# Editing an antibody against an acyl carrier protein

Our target was an acyl carrier protein from Actinomycetes: MAYSEKEILDGLAEIIDEIAGVPAAEVTPEKSFVDDLDIDSLSMVEIAVAAQDKFGVEIPDDQLKDLKTVQDVINYIQK

Our starting binder was an antibody Fv: VH: QVQLVQSGSELKKPGASVKVSCKASGYTFTDYKMHWVRQAPGQGLEWMGWINADTGEPTYADDFKGRFVFSLDTSVSTAYLQISSLKAEDTAVYYCAREGVFYYSLKYWGQGTLVTVSS VL: DIVMTQSPLSLPVTPGEPASISCKSSQSLLKSDDGRNQLAWYLQKPGQSPQLLIYWGSKRASGVPDRFSGSGSGTDFTLKISRVEAEDVGVYYCKQNYGLPAFGQGTKLEIK

Backbone model:
Amino acid sequence: MAYSEKEILDGLAEIIDEIAGVPAAEVTPEKSFVDDLDIDSLSMVEIAVAAQDKFGVEIPDDQLKDLKTVQDVINYIQK
Amino acid sequence: QVQLVQSGSELKKPGASVKVSCKASGYTFTDYKMHWVRQAPGQGLEWMGWINADTGEPTYADDFKGRFVFSLDTSVSTAYLQISSLKAEDTAVYYCAREGVFYYSLKYWGQGTLVTVSS
Amino acid sequence: DIVMTQSPLSLPVTPGEPASISCKSSQSLLKSDDGRNQLAWYLQKPGQSPQLLIYWGSKRASGVPDRFSGSGSGTDFTLKISRVEAEDVGVYYCKQNYGLPAFGQGTKLEIK
Repeated sequence: MAYSEKEILDGLAEIIDEIAGVPAAEVTPEKSFVDDLDIDSLSMVEIAVAAQDKFGVEIPDDQLKDLKTVQDVINYIQK
Repeated sequence: QVQLVQSGSELKKPGASVKVSCKASGYTFTDYKMHWVRQAPGQGLEWMGWINADTGEPTYADDFKGRFVFSLDTSVSTAYLQISSLKAEDTAVYYCAREGVFYYSLKYWGQGTLVTVSS
Repeated sequence: DIVMTQSPLSLPVTPGEPASISCKSSQSLLKSDDGRNQLAWYLQKPGQSPQLLIYWGSKRASGVPDRFSGSGSGTDFTLKISRVEAEDVGVYYCKQNYGLPAFGQGTKLEIK
């Protein structure tokens, strides 16, 4: 079942809030995980695992390092 | 952002019915249970139960099995609490609340709906 | 049924001093499947909806100041406020999620 961009953003924002403590309102598509949201590598792995579970996708470690922004993850989940 | 917005206060006579609404936004409504919590004036919080938003199956705390009915309208992302045969002791603020993503503790709360039952 | 008992029920505190609230359950709240204590703390400020402070016994919810801390495991849990501020007044509730949820009686924190 396909998710809309809004559904993915809303879900990612909650996941990032609970894992990394970044307020959900600050999680917008253009934000970089490292540069804008200050998300460390351990939190990024946890976020990816949660996103895989919620959205029914697989994000291998070698693909994860290429996903720099929230929009990158949205695009990945929608393909 | 997740929001739970409840219907306005109600003034009812004993024996009437009331239906409180809780409209959810900012998340996929069917992914989470909706909880109901009562607080009588000057009293503590009482967990009333939840409704599974995916299946529509309610679960009630023992003290709320009877005149209290949980329901949903998923087309408008809204949960309802209906109380029939209202009694004076039903006077309370009624809250809806949703769990966190990774935990069962109640992260998001509606603003509460005051139901006053008076002759 | 799991009985939740809070103490004290009323807690007058001088601003800047610490506060401590106890919550005891009639059975262990430690879930074996994930190792998490199914215990939360909430604050209800005057005229407001309750707000989540602590979940899993000790984990601070997002946006909650670090002067709030939770500790304990199994049946005995404690909420501590390291330095009470005026905005901390309200009623504190513990709540278990091990079985069907239940709140403690509440602890009213007041500035004296």

We numbered residues sequentially along each chain, marking the binder's heavy and light chains with H: and L: and leaving target residues unprefixed. All structures and outcomes here were computed, and none was confirmed by experiment.

The site centred on a helix bearing the acidic E14, D17 and E18, with the hydrophobic I15, I19 and A50 and the basic K54 nearby. The binder met it mainly through its CDR-H3 loop. Each variant was built from, and compared with, the best design so far, which we called the parent.

## R to G at position H:98, F to W at position H:102

We began with R to G at position H:98 and F to W at position H:102. The arginine had formed a salt bridge with E14, and the phenylalanine had rested against I15, E18, I19 and A50. With both edits in place, the binder was predicted to bind far worse. No reliable pose emerged, and we kept the parent. Lost charge pairing or the bulkier ring could have been responsible.

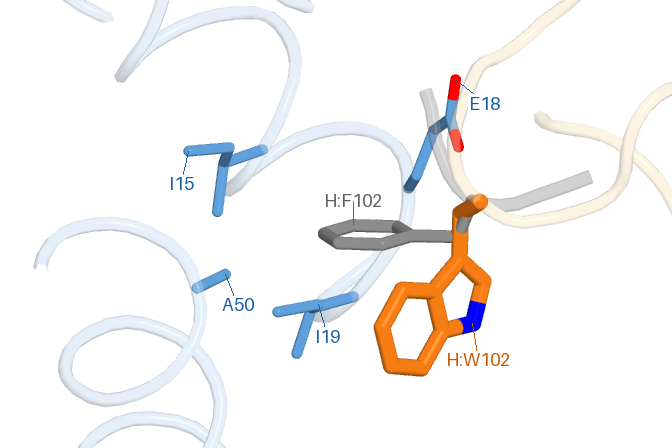
F to W at position H:102, overlaid on the parent's pose, with the old side chain gray, the new one orange and target I15, E18, I19 and A50 blue. The close-ups each come from a single predicted structure, whose polar contacts are dashed; the discussion ignores those that don't recur across predictions.

## F to L at position H:102

Next came F to L at position H:102, replacing that same ring beside the hydrophobic patch. Swapping in leucine gave a far stronger predicted binder, which became the parent. H:L102 kept a backbone hydrogen bond to E18 and touched E18 and I19, but not I15 or A50. Elsewhere, H:T28 gained a hydrogen bond to E7, and H:D31 one to Y3. Perhaps the smaller side chain let CDR-H1 settle closer.

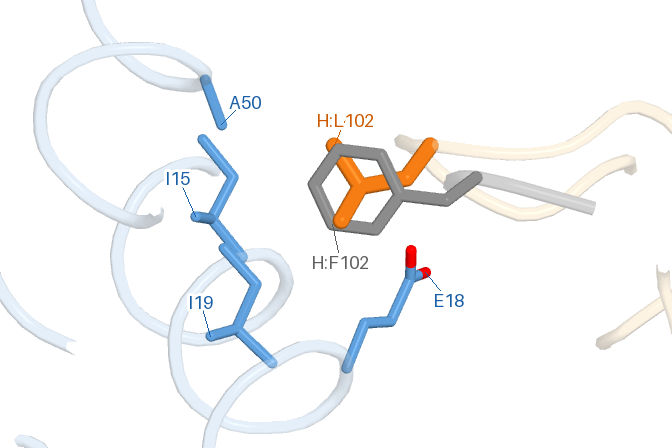
F to L at position H:102, beside target I15, E18, I19 and A50.

## V to I at position H:101

The edit V to I at position H:101 lengthened a residue that had lain against E14, I15 and E18. Versus the parent, this variant was predicted to bind worse, and we set it aside. The isoleucine kept those contacts and added G11 and K54, so the contacts alone did not explain the loss. Crowding was one possibility.

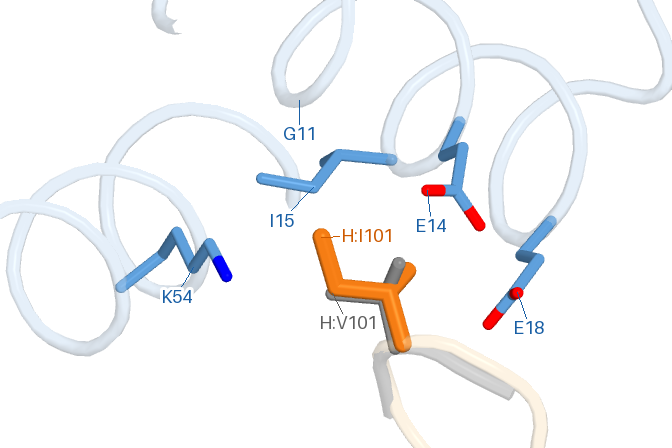
V to I at position H:101, among target G11, E14, I15, E18 and K54.

## R to Y at position H:98, L to N at position H:102, Y to A at position H:108

These edits replaced H:R98 and H:Y108, which had both held E14, and H:L102, which had touched E18 and I19. Following them, modelled binding was much weaker, and the parent stayed. The variant could not be placed with confidence. It may have suffered from losing its hold on E14, from a polar amide beside I19, or both.

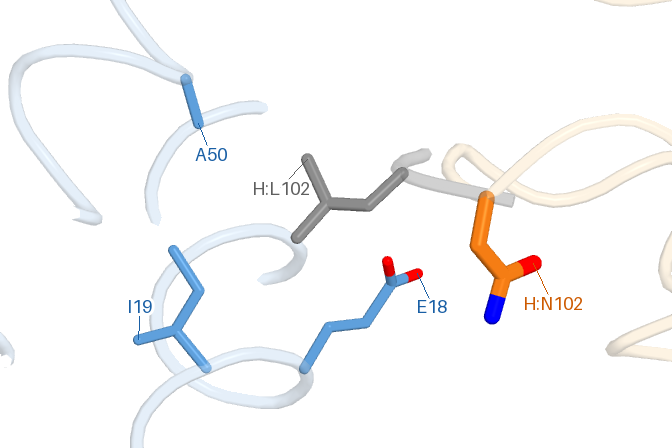
L to N at position H:102, overlaid on the parent's pose near target E18, I19 and A50.

## Y to F at position H:103, S to A at position H:105

Each edit here removed a hydroxyl. H:Y103 had leaned on E18, while H:S105 had made no lasting target contact. With the pair in place, the binder was expected to bind better, and we carried both forward. H:F103 still leaned on E18, and H:A105 stayed off the target. The contacts offered no explanation, though the loop's own packing may have improved.

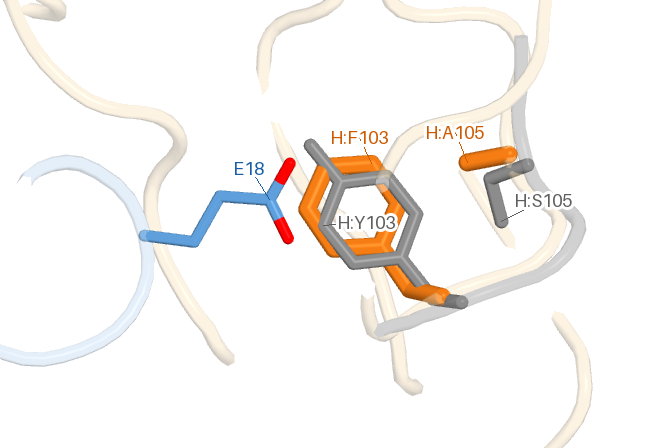
Y to F at position H:103 and S to A at position H:105, with target E18.

## V to I at position H:101, alongside H:F103 and H:A105

On this parent we repeated V to I at position H:101, where valine still touched E14, I15 and E18. The swap left a weaker predicted binder, so valine stayed. Isoleucine again reached G11 and K54, and H:L102 now met A50. Touching more of the target apparently did not mean fitting it better.

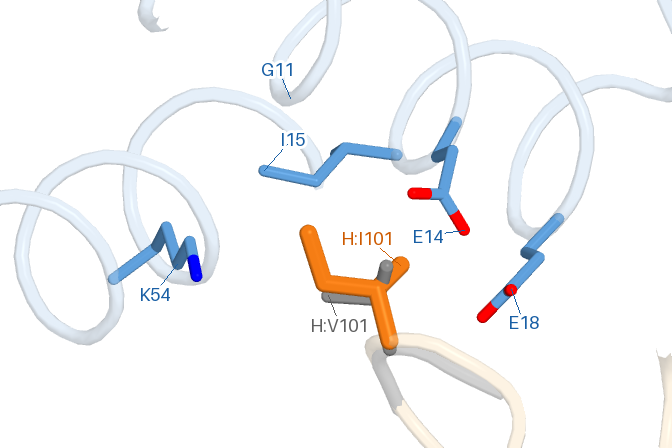
V to I at position H:101, with target G11, E14, I15, E18 and K54.

## N to K at position H:52, L to R at position H:102, K to P at position H:107

Before these edits, H:N52 had no steady partner on the target, H:L102 touched E18 and I19, and H:K107 formed salt bridges with D17 and E18. Against the parent, computed binding was far worse, and we dropped the variant. H:R102 paired with E18, but proline made neither of lysine's bridges, and the CDR-H1 hydrogen bonds to E7 and Y3 vanished. The new charge pair probably could not offset those losses.

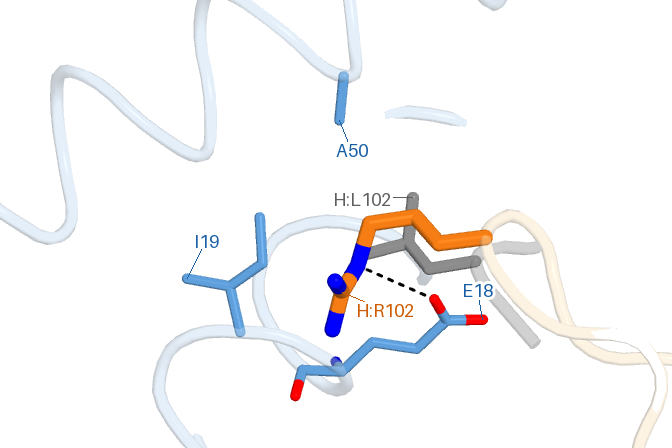
L to R at position H:102, beside target E18, I19 and A50.

## D to R at position H:31

The edit D to R at position H:31 reversed the charge of a residue that had hydrogen-bonded to Y3 and paired with K54. Following it, the binder was predicted to bind much more weakly, so aspartate stayed. There was no dependable pose, but a positive charge facing K54 likely turned attraction into repulsion.

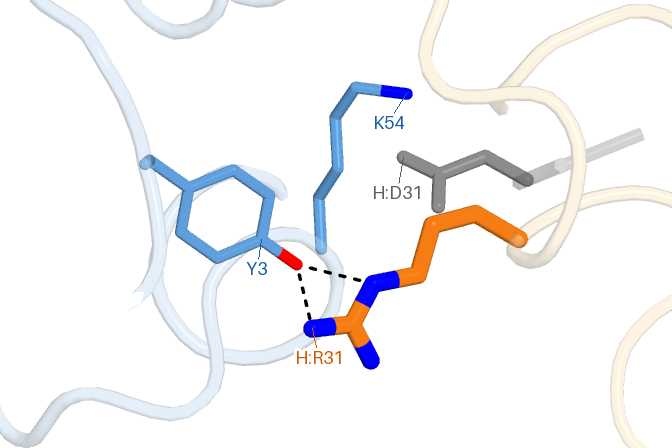
D to R at position H:31, with target Y3 and K54.

## D to I at position H:31, R to Q at position H:98, S to Y at position L:62

In the parent, H:D31 had engaged Y3 and K54, H:R98 had paired with E14, and L:S62 had hydrogen-bonded to D17. With all three replaced, predicted binding was far worse, and we retained the parent. The pose was uncertain. Neutralizing both charged residues was a plausible cause, although the light-chain edit's share remained unknown.

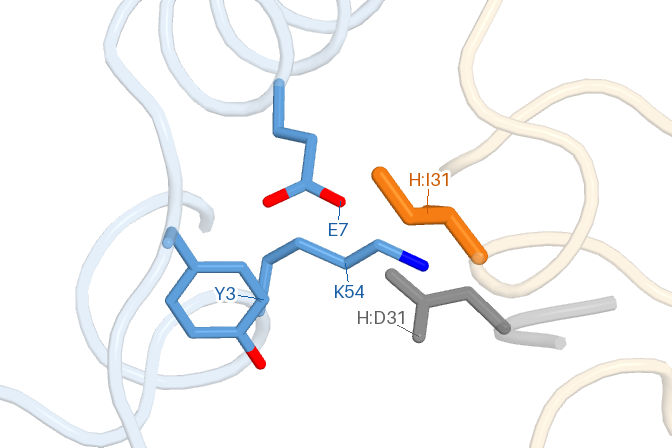
D to I at position H:31, near target Y3, E7 and K54.

## G to I at position H:100, L to R at position H:102, Y to H at position H:108

Here H:G100 had only grazed E18, H:L102 had touched E18 and I19, and H:Y108 had hydrogen-bonded to E14. Swapping all three produced a much weaker binder in the predictions, and none was kept. No trustworthy pose resulted. Replacing glycine might have strained the loop, and histidine might have served E14 poorly.

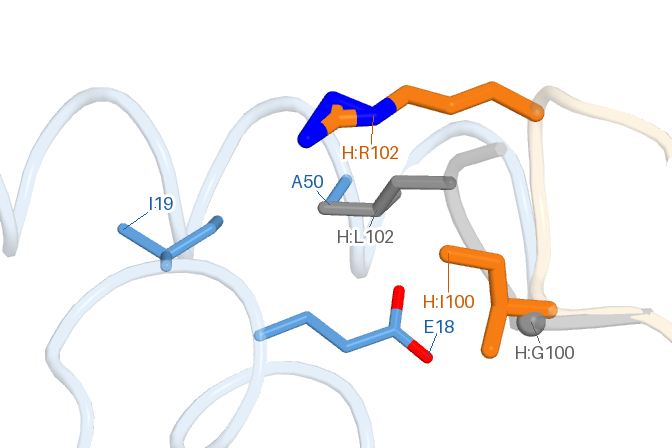
L to R at position H:102 and G to I at position H:100, overlaid on the parent's pose near target E18, I19 and A50.

## T to K at position H:28, Y to S at position H:32, V to I at position H:101

These edits spanned two loops. H:T28 had hydrogen-bonded to E7 and H:Y32 to K54, while H:V101 had touched E14, I15 and E18. Versus the parent, the variant was predicted to bind better, and we carried all three forward.

H:K28 lay against Y3 and E7, H:S32 had no steady target contact, H:I101 added G11 and K54, and H:L102 gained I15 and A50. Isoleucine alone had lost twice, so its company seemed to matter. Perhaps removing the tyrosine made room near K54, or perhaps lysine suited the acidic E7. No variant separated these explanations.

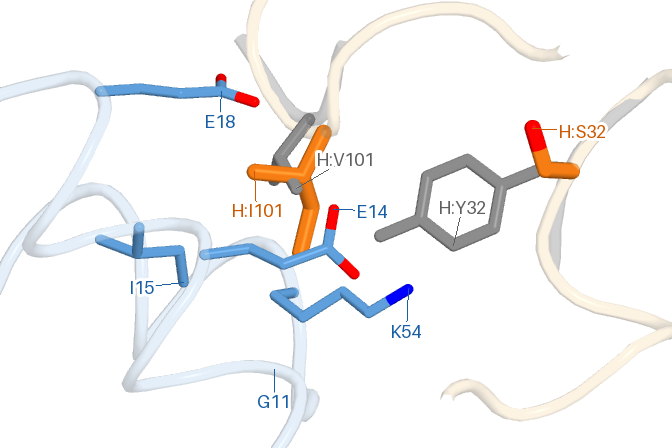
V to I at position H:101 and Y to S at position H:32, with target G11, E14, I15, E18 and K54.

## F to H at position H:103

The edit F to H at position H:103 put a smaller, polar ring where phenylalanine had rested on E18. Afterwards, modelled binding was about as strong as before, and the parent stayed. Histidine only brushed E18, suggesting that close packing here contributed little.

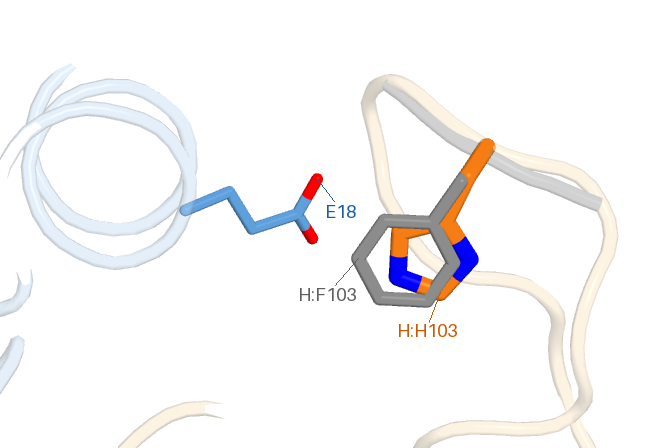
F to H at position H:103, beside target E18.

## I to D at position H:101, L to V at position H:102

Together, the two old residues had covered G11, E14, I15, E18, I19, A50 and K54. With aspartate and valine in place, the binder was expected to bind far worse, and we kept neither. Its placement was unresolved. Aspartate was probably repelled by E14 and E18, though valine's shorter reach could also have mattered.

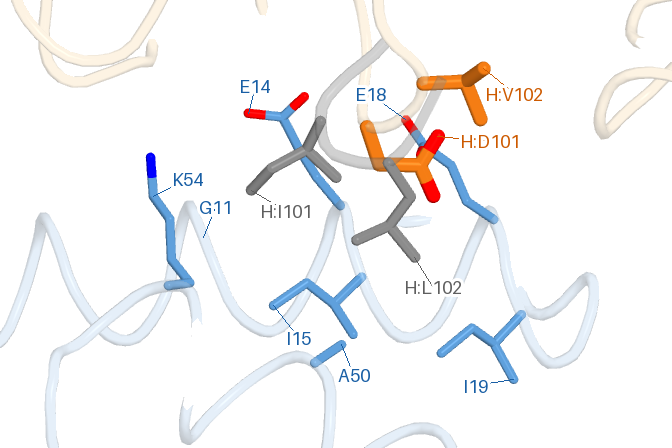
I to D at position H:101 and L to V at position H:102, overlaid on the parent's pose near target E14, I15, E18 and I19.

## L to R at position H:102, K to L at position H:107

H:L102 had nestled against I15, E18, I19 and A50, and H:K107 had bridged D17 and E18. With these swaps the binder ended up weaker by prediction, leaving the parent unchanged. H:R102 paired with E18 but lost I15, leucine at H:107 scarcely reached E18, and H:Y108 no longer lay against E14. A positive charge at H:102 seemed an incomplete substitute for one at H:107.

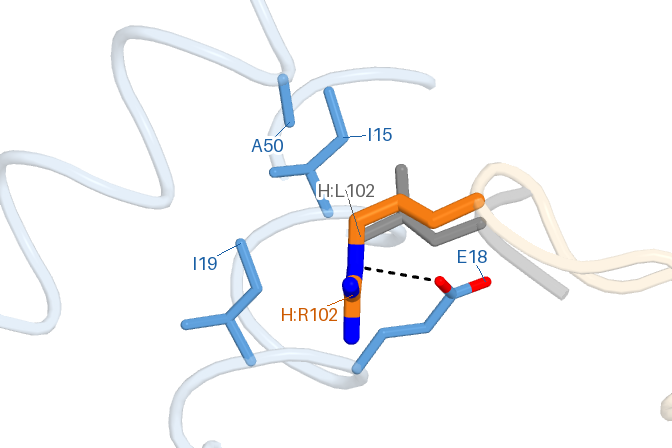
L to R at position H:102, with target I15, E18, I19 and A50.

## Y to R at position H:108

The edit Y to R at position H:108 replaced a residue that had both rested on E14 and hydrogen-bonded to it. Compared with the parent, predicted binding was far worse, so tyrosine stayed. Arginine found no steady target partner. H:K107 gained a salt bridge with E14, and L:Y55 and L:K59 bonded to the backbones of E18 and I19, while H:K28 and H:D31 lost Y3. The binder may have tilted toward its light chain.

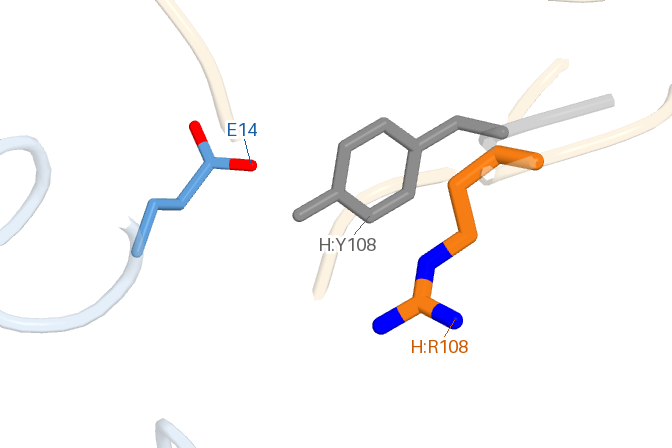
Y to R at position H:108, beside target E14.

## The resulting design and what the target favored

The best design combined T to K at position H:28, Y to S at H:32, V to I at H:101, F to L at H:102, Y to F at H:103 and S to A at H:105. It had a confidently modelled interface and was predicted to bind far better than the start.

Its sequence was: VH: QVQLVQSGSELKKPGASVKVSCKASGYKFTDSKMHWVRQAPGQGLEWMGWINADTGEPTYADDFKGRFVFSLDTSVSTAYLQISSLKAEDTAVYYCAREGILFYALKYWGQGTLVTVSS VL: DIVMTQSPLSLPVTPGEPASISCKSSQSLLKSDDGRNQLAWYLQKPGQSPQLLIYWGSKRASGVPDRFSGSGSGTDFTLKISRVEAEDVGVYYCKQNYGLPAFGQGTKLEIK

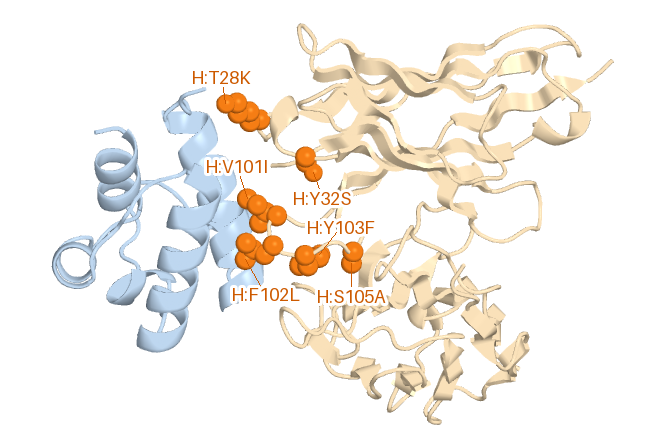
The whole final complex, with the target pale blue, the binder pale orange and side chains that differ from the start as orange spheres.

So what did this target want? The predictions favored precisely placed charges: H:R98 against E14, H:K107 against D17 and E18, and H:D31 against K54, although only the last was tested alone. They also favored tyrosine at H:108, offering E14 both a ring and a hydrogen bond.

At the centre, they favored aliphatic side chains at H:101 and H:102, with their backbones bonded to E18. Leucine at H:102 gave the clearest gain, while isoleucine at H:101 advanced only alongside the CDR-H1 edits. H:103 tolerated phenylalanine or histidine.

The predictions argued against arginine at H:31 or H:108. Less certainly, because those edits came in groups, they also disfavored an acid at H:101, bulky or polar residues at H:102, and removing the positive charge at H:98 or H:107.